Target, a DUF1573 domain-containing protein from Pedobacter: MKNKFIYFALLSLIYYSCKPIRKPILNVNHLVYDFKSIGKQDSVAGEFLIRNSGNDDLIIENIAPSCSCTIIGFEKKAIPPGKSALVKFVYKPVPAYDTGKVLKEIVLQANTEERLYVLKIIGSVY

Starting nanobody, numbered sequentially along its chain: EVQLVESGGGLVQAGESLRLSCAASGSTSSISVTGWYRQPPGKQREGVAAIFSNGATIYAESVKGRFAISKANAKNTVYLQMNSLRPEDTAVYYCKVWGEEEDYWGQGTQVTVSS

Modelled complex:
């Protein structure tokens, strides 16, 4: 009788001390966007899906492309746990530089343990 | 595989400068972005600066204007020039490389800024 009561009290104390760590977790549906092939006068529009799989708000604190040839569209507000947001982009080749295979990067800075994330836009320009 | 070796850390007084180096070896042709992180005492690791494959750069707001990231492709080495150092810049500084398939971390180098 008394021993069972002590076990319940001990379990309650253990339960109270085991609180989950509050942190955002950033997941991306794909790290690489491959536009395959476009002409020098074309442009490509695409997107990356950012999901917060953590248990605290995800904040994208900074986002920058590797060159001005890539325009970023992103609504800068907190992403609640379990929710998603889009990083939209438009890439337009610079005819003097972008011929053949190209690689453009987008760097995200977030309030996660990883902090920096690299997204890649690849393809060929003819 | 990529191996990273940081160097250049040390003890300095506030207002002084340090230059950190991150030398990469192995399969370095697969590197797309290289960055510097730091972990202050008792705090989470935070991103400081990154350099893109084409040489473009991005900085955390707290270091913008004081720190400069650069690279020497012939040496497979990335540098972090840290000027006007403050006590709050005290941390272990880590180099990170984003490769095509895997990311790689250096061992870290201690920077201590005394007032």
């Amino acid at each position: 009788m008394k021993n069972k009561f002590i076990y319940f009290a001990l379990l309650s104390l253990i339960y109270y001390s085991c609180k989950p760590i509050r942190k955002p977790i950033l997941n991306v549906n794909h790290l690489v966007y491959d536009f395959k092939s476009i002409g020098k006068q074309d442009s490509v529009a695409g997107e990356f899906l950012i999901r917060n799989s953590g248990n605290d708000d995800l904040i994208i604190e900074n986002i920058a492309p590797s060159c001005s040839c890539t325009i970023i569209g992103f609504e800068k507000k907190a992403i609640p746990p379990g929710k998603s947001a889009l990083v939209k982009f438009v890439y337009k080749p610079v005819p003097a530089y972008d011929t053949g295979k190209v690689l453009k990067e987008i760097v995200l800075q977030a309030n996660t343990e990883e902090r920096l994330y690299v997204l890649k836009i690849i393809g060929s320009v003819y | 595989e990529v191996q990273l070796v940081e160097s250049g850390g040390g003890l300095v007084q506030a207002g002084e400068s340090l230059r950190l180096s991150c030398a990469a070896s192995g399969s370095t042709s697969s590197i797309s972005v290289t960055g510097w992180y730091r972990q202050p005492p008792g705090k989470q690791r935070e991103g400081v600066a990154a350099i893109f494959s084409n040489g473009a750069t991005i900085y955390a707001e707290s270091v913008k204007g004081r720190f400069a990231i650069s690279k020497a492709n012939a040496k497979n080495t990335v540098y972090l020039q840290m000027n006007s150092l403050r006590p709050e810049d005290t941390a272990v500084y880590y180099c990170k490389v984003w490769g095509e398939e895997e990311d790689y971390w250096g061992q870290g180098t201690q920077v201590t800024v005394s007032s």

All structures and binding changes described here are computational predictions, not experimental observations.

## Round 1

What happens when the nanobody takes p.Val33Leu in CDR1 and p.Asp103Glu in CDR3?

Result: Predicted affinity falls sharply, so the starting design remains the parent sequence, the best so far. Val33 packs against the target's Glu105 and Val118, while Asp103 has no steady partner. The variant cannot be placed reliably, so the cause is unclear.

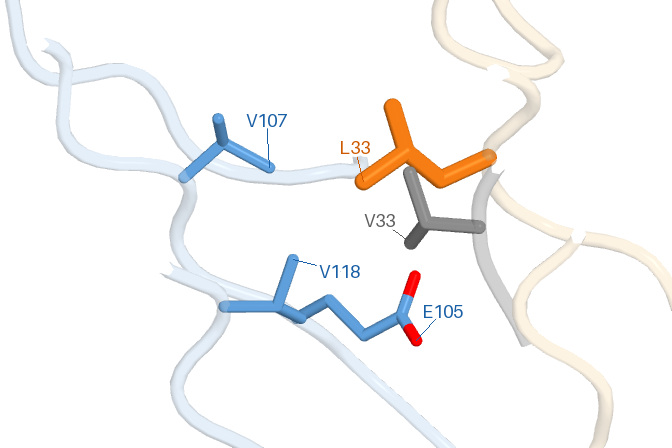
The p.Val33Leu site with target Glu105, Val107 and Val118, showing the old side chain in gray, the new in orange and the target in blue. Here and below, any dashes link polar atoms that lie close in one sampled model; a bond that most other predictions lack is treated as absent in the text.

## Round 2

How do p.Ser32Arg in CDR1 and p.Gly99Asp in CDR3 fare?

Result: Predicted binding hardly changes, and the parent sequence stays. Arg32 keeps serine's packing on target Leu103, adding a hydrogen bond to its backbone and a salt bridge to target Glu105. Asp99 retains glycine's backbone hydrogen bond to target Lys120. Extra contacts need not bring a net gain.

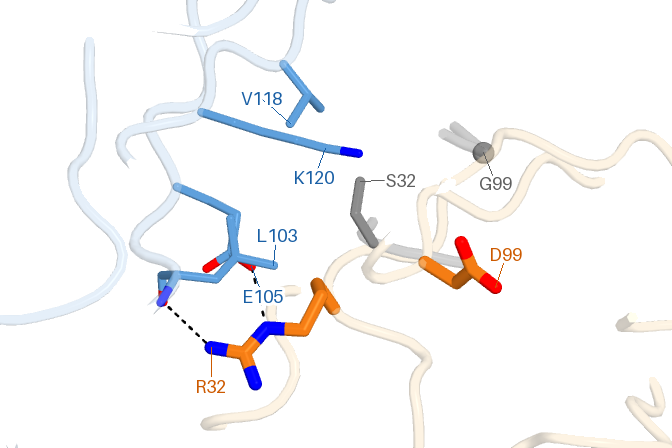
The p.Ser32Arg and p.Gly99Asp sites with target Leu103, Glu105, Val118 and Lys120.

## Round 3

What about p.Asn54Glu in CDR2 with p.Gly99Trp?

Result: The pair is expected to hurt badly and is dropped. In the parent sequence, Asn54 hydrogen-bonds to the backbone of target Ser66, and Gly99 to target Lys120. No dependable pose emerges, though glutamate's inability to donate a hydrogen bond or tryptophan's bulk could be responsible.

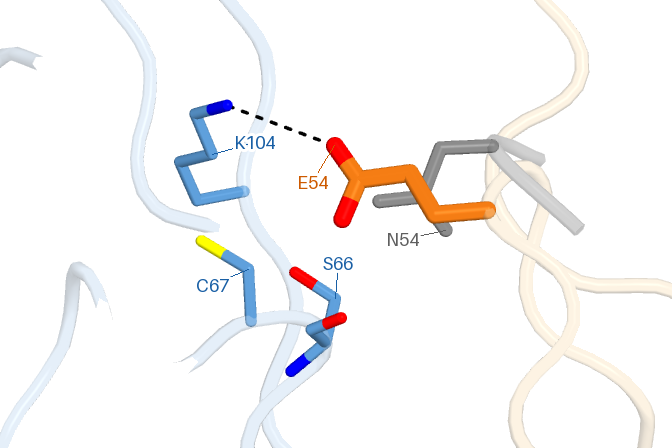
The p.Asn54Glu site with target Ser66, Cys67 and Lys104.

## Round 4

What follows from combining p.Ser32Gly and p.Gly99Thr?

Result: The pair is predicted to boost binding greatly and enters the parent sequence. Gly32 only grazes the target's Leu103, where serine packed, and Thr99 keeps the backbone bond to target Lys120. The nanobody's Val33 leaves target Val118 and gains a backbone hydrogen bond to target Glu105. Glycine's flexibility may allow this, but either mutation could account for the gain.

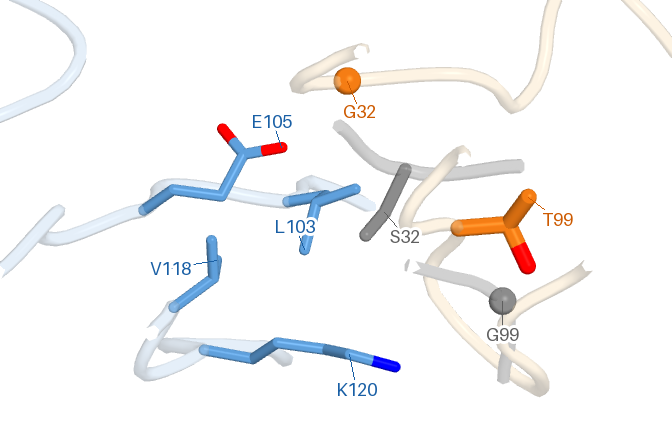
The p.Ser32Gly and p.Gly99Thr sites with target Leu103, Glu105, Val118 and Lys120.

## Round 5

What does p.Asp103Ser do in CDR3?

Result: By the model, this variant is far less likely to bind, so aspartate stays. In the current parent sequence, Asp103 forms a salt bridge with target Lys120, whereas neutral serine finds no lasting partner. Small gains elsewhere apparently cannot replace that charge pair.

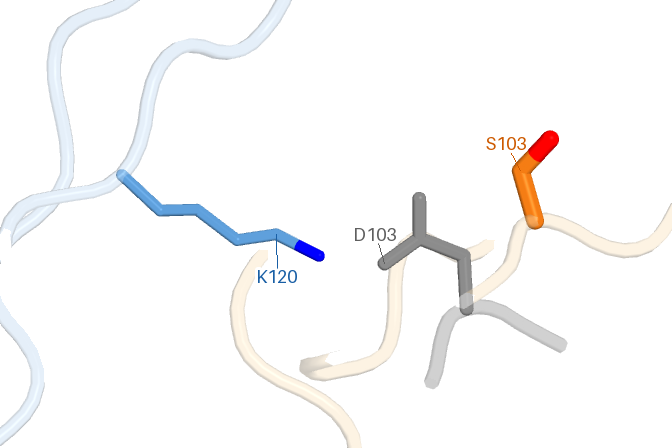
The p.Asp103Ser site with target Lys120.

## Round 6

How does CDR1 respond to p.Ser30Asn and p.Val33Ile?

Result: They are predicted to destabilize the complex severely, and neither is kept. Either side chain at position 30 merely brushes target Leu103. Ile33 reaches target Val118 but loses valine's packing on target Val107 and its backbone bond to target Glu105. Position 33 is the likelier cause, though it is not tested alone.

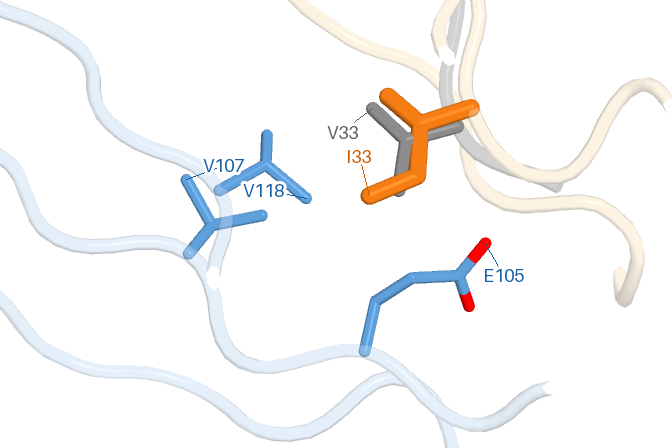
The p.Val33Ile site with target Glu105, Val107 and Val118.

## Round 7

What comes of p.Gly32Tyr together with p.Asn54Ile?

Result: Predicted affinity falls steeply, and both are discarded. The model finds no credible pose. Tyrosine may crowd the target's Leu103 and Glu105, which glycine only skims, and isoleucine's side chain cannot reproduce asparagine's hydrogen bond to target Ser66.

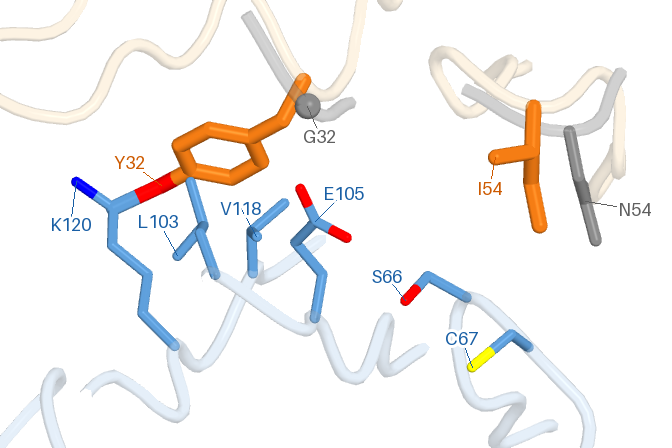
The p.Gly32Tyr and p.Asn54Ile sites with target Ser66, Cys67, Leu103, Glu105, Val118 and Lys120.

## Round 8

Where do two aromatic substitutions, p.Gly32Phe and p.Thr99Trp, lead?

Result: They are expected to hurt greatly, so the parent sequence stands. The pose is again uncertain. Rigid rings may not fit beside target Leu103 or where Thr99 bonds to target Lys120. Bulk alone is an incomplete explanation, since flexible arginine is tolerated at position 32 in round 2.

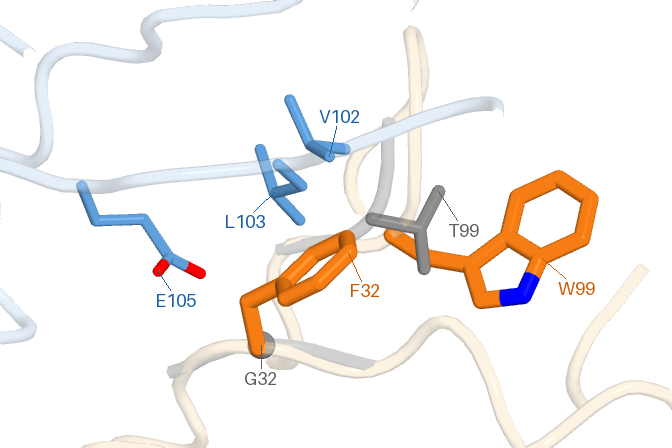
The p.Gly32Phe and p.Thr99Trp variant laid onto the parent sequence's pose, with target Val102, Leu103 and Glu105.

## Round 9

What is the effect of p.Ile58Leu in CDR2?

Result: It is predicted to diminish binding sharply and is rejected. Both isomers pack on target Val107, but the nanobody's Val33 loses its backbone bond to target Glu105. Moving the side chain's branch point may shift how the whole nanobody sits.

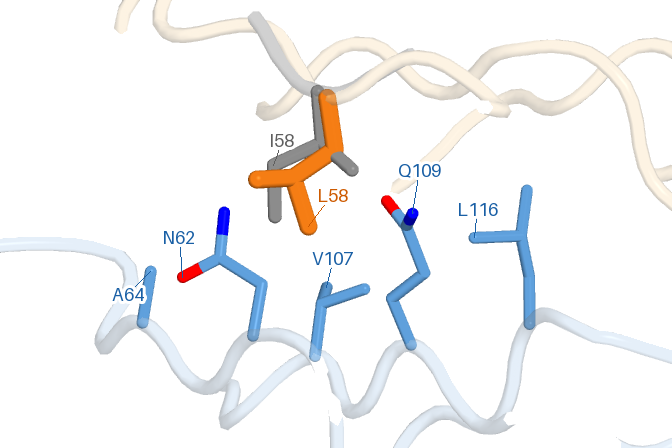
The p.Ile58Leu site with target Asn62, Ala64, Val107, Gln109 and Leu116.

## Round 10

How does p.Glu101Trp in CDR3 play out?

Result: Predicted affinity falls a long way, so glutamate remains. Glu101 has only a glancing contact with target Lys120, while tryptophan packs on target Ile122. However, the bond between nanobody Val33 and target Glu105 disappears again, suggesting that the new packing disturbs the fit elsewhere.

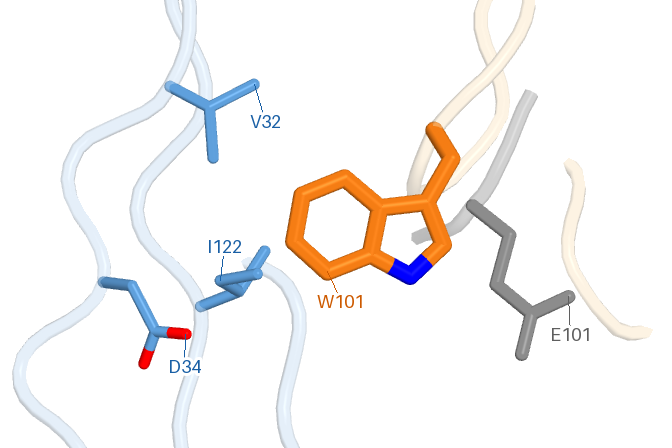
The p.Glu101Trp site with target Val32, Asp34 and Ile122.

## Round 11

What if p.Ile58Gln accompanies p.Asp103Glu?

Result: The model makes this variant much less likely to bind, and it is set aside. Gln58 still meets target Val107, but brings a polar group to a hydrophobic partner. The longer Glu103 loses aspartate's salt bridge and scarcely reaches target Lys120. Either could contribute.

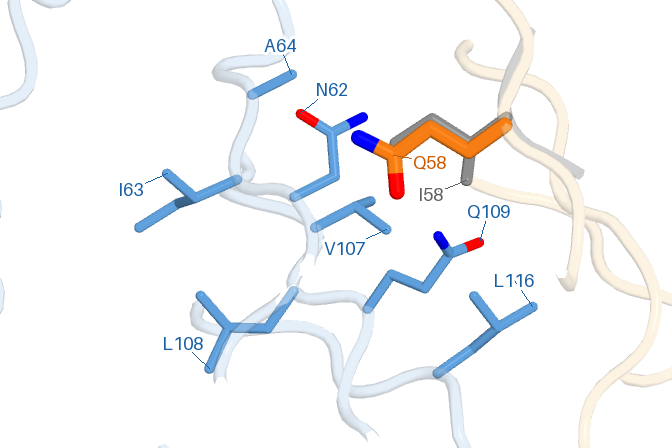
The p.Ile58Gln site with target Asn62, Ala64, Val107 and Gln109, among others.

## Round 12

What does p.Glu102Asn change in CDR3?

Result: It is expected to make little difference and is not adopted. Both side chains make only faint contact with target Lys120, so this charge seems dispensable.

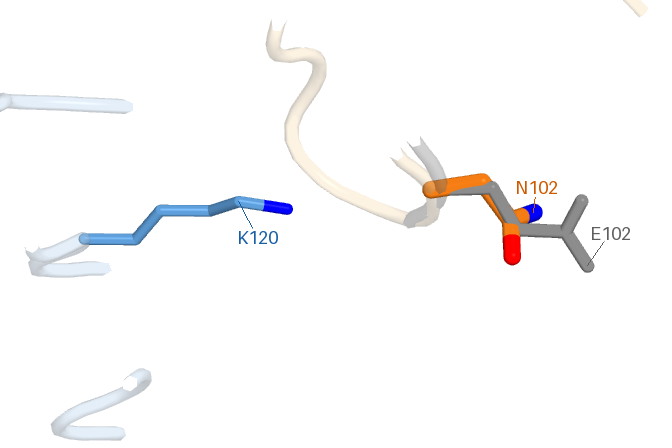
The p.Glu102Asn site with target Lys120.

## Round 13

What happens with p.Ile58Asn and, in CDR3, p.Trp98Ile?

Result: A large destabilization of the complex is predicted, and neither is retained. Ile58 rests on target Val107, and Trp98 on target Val118 and Lys120. Shrinking both may remove too much hydrophobic surface, but there is no trustworthy pose to check.

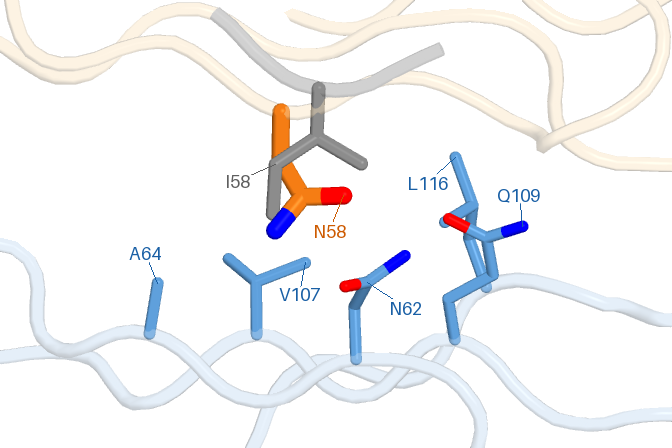
The p.Ile58Asn site with target Asn62, Ala64, Val107, Gln109 and Leu116.

## Round 14

How does p.Trp98Tyr fare alone?

Result: It is expected to help and joins the parent sequence. Like tryptophan, Tyr98 packs on the target's Val118 and Lys120. The nanobody's Tyr37 and Tyr59 lose hydrogen bonds to target Leu116 and Gln109, respectively. The smaller ring may fit better, but the contacts do not explain the gain.

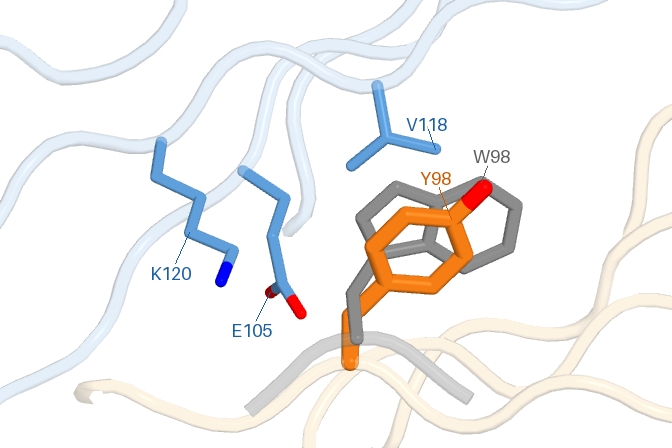
The p.Trp98Tyr site with target Glu105, Val118 and Lys120.

## Round 15

What does p.Asp103Glu do by itself?

Result: Predicted affinity falls heavily, so Asp103 stays. Glutamate preserves the salt bridge to target Lys120, but the nanobody's Glu101 loses one it now makes with target Lys101. The extra carbon may displace CDR3. Alongside round 5, this suggests that both length and charge matter.

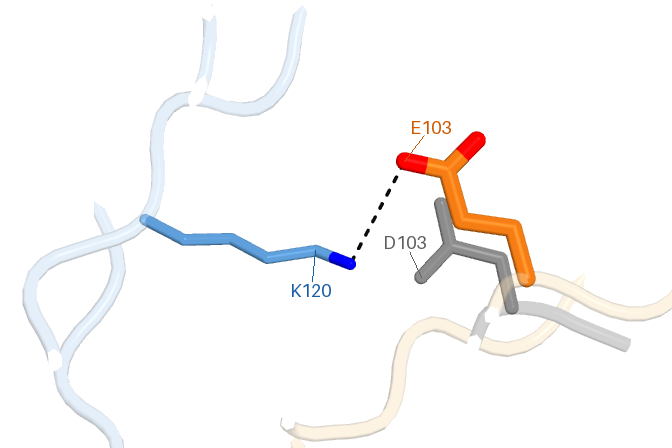
The p.Asp103Glu site with target Lys120.

## Round 16

What comes of p.Glu100Ser in CDR3?

Result: Predicted binding is about level, leaving the parent sequence unchanged. Glu100 packs on the target's Lys101 and Ile122, whereas serine only brushes the target's Val102, Leu103 and Ile122. Glutamate apparently contributes little here.

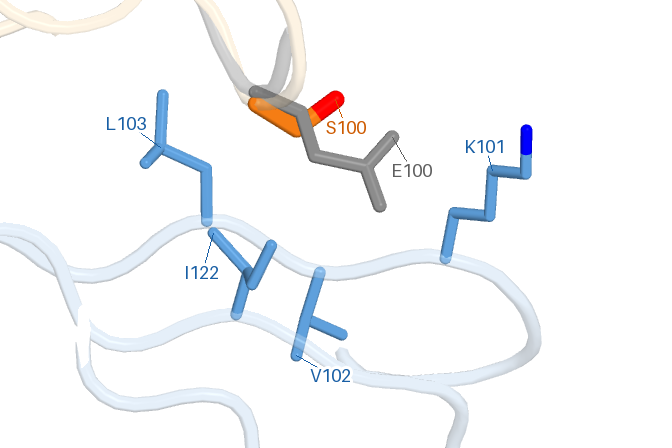
The p.Glu100Ser site with target Lys101, Val102, Leu103 and Ile122.

## Round 17

How do p.Tyr98Phe and p.Thr99Phe act together?

Result: They are predicted to diminish binding severely and are not carried forward. Phe98 keeps target Val118 but loses target Lys120, to which Phe99 still makes the backbone bond. Nanobody Glu100 leaves target Ile122, and nanobody Glu101 loses its salt bridge. The missing hydroxyl at 98 or the added ring at 99 could be unsettling the loop.

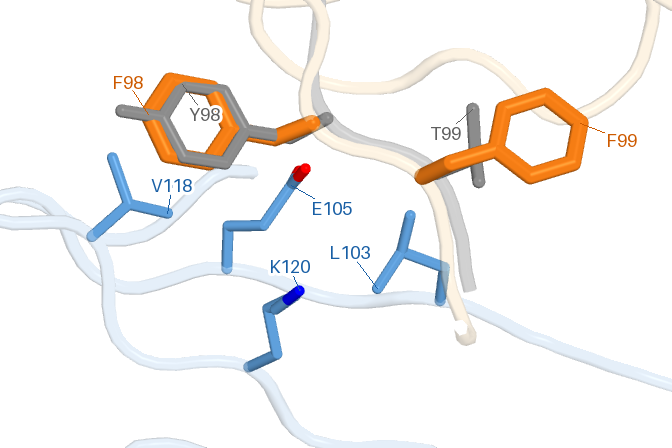
The p.Tyr98Phe and p.Thr99Phe sites with target Leu103, Glu105, Val118 and Lys120.

## Round 18

What follows from p.Phe52Leu in CDR2 with p.Glu100Tyr?

Result: The pair is predicted to stabilize the complex and is kept. Leu52 preserves phenylalanine's packing on the target's Ala64, Pro65, Ser66 and Val107. Tyr100 adds the target's Val102 and Gly123 to glutamate's partners, Lys101 and Ile122. Its broad ring plausibly suits this largely nonpolar patch, although the mutations' effects cannot be separated.

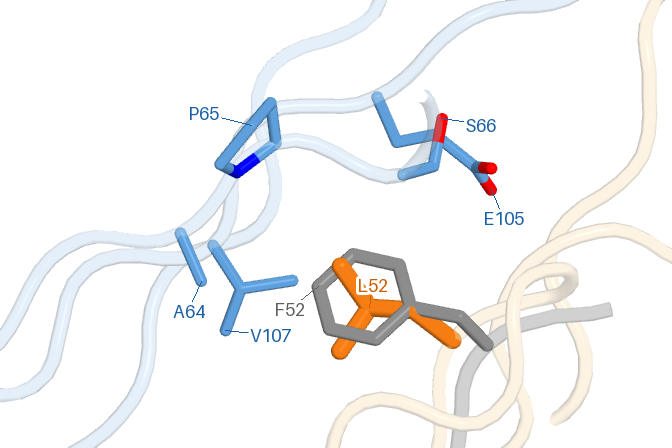
The p.Phe52Leu site with target Ala64, Pro65, Ser66, Glu105 and Val107.

## What the predictions favor

The best design overall: EVQLVESGGGLVQAGESLRLSCAASGSTSSIGVTGWYRQPPGKQREGVAAILSNGATIYAESVKGRFAISKANAKNTVYLQMNSLRPEDTAVYYCKVYTYEEDYWGQGTQVTVSS

It carries p.Ser32Gly, p.Phe52Leu, p.Trp98Tyr, p.Gly99Thr and p.Glu100Tyr, and is predicted to bind far better than the starting nanobody, with a confidently modelled interface.

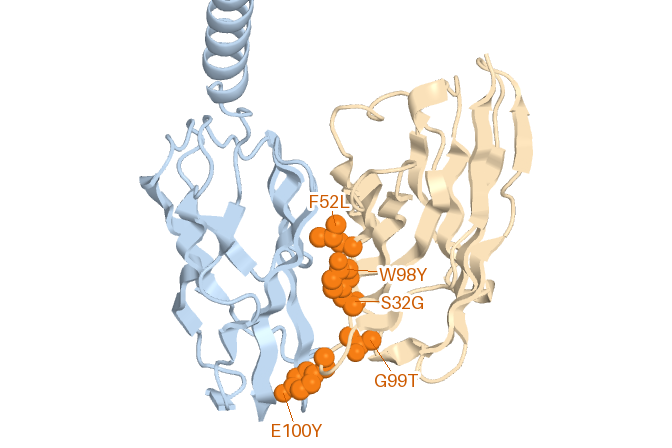
The final complex, with the target pale blue, the nanobody pale orange and side chains that differ from the start as orange spheres.

The predictions favor closely fitted hydrophobic side chains on the target's strands: Val33, Leu52 and Ile58 around target Val107, Tyr98 on target Val118 and Lys120, and Tyr100 by target Ile122. They also favor keeping the nanobody's polar anchors: backbone bonds from Val33 to target Glu105 and Thr99 to target Lys120, Asn54's bond to target Ser66, and salt bridges from Glu101 to target Lys101 and the short Asp103 to target Lys120. Nanobody position 102 appears more forgiving.

The predictions argue against replacing the nanobody's Ile58 or Asp103, even conservatively, and against tryptophan at 101. Larger residues at 33, replacements for Asn54 and aromatic rings at 32 or 99 also look unfavorable, though that evidence comes only from paired mutations.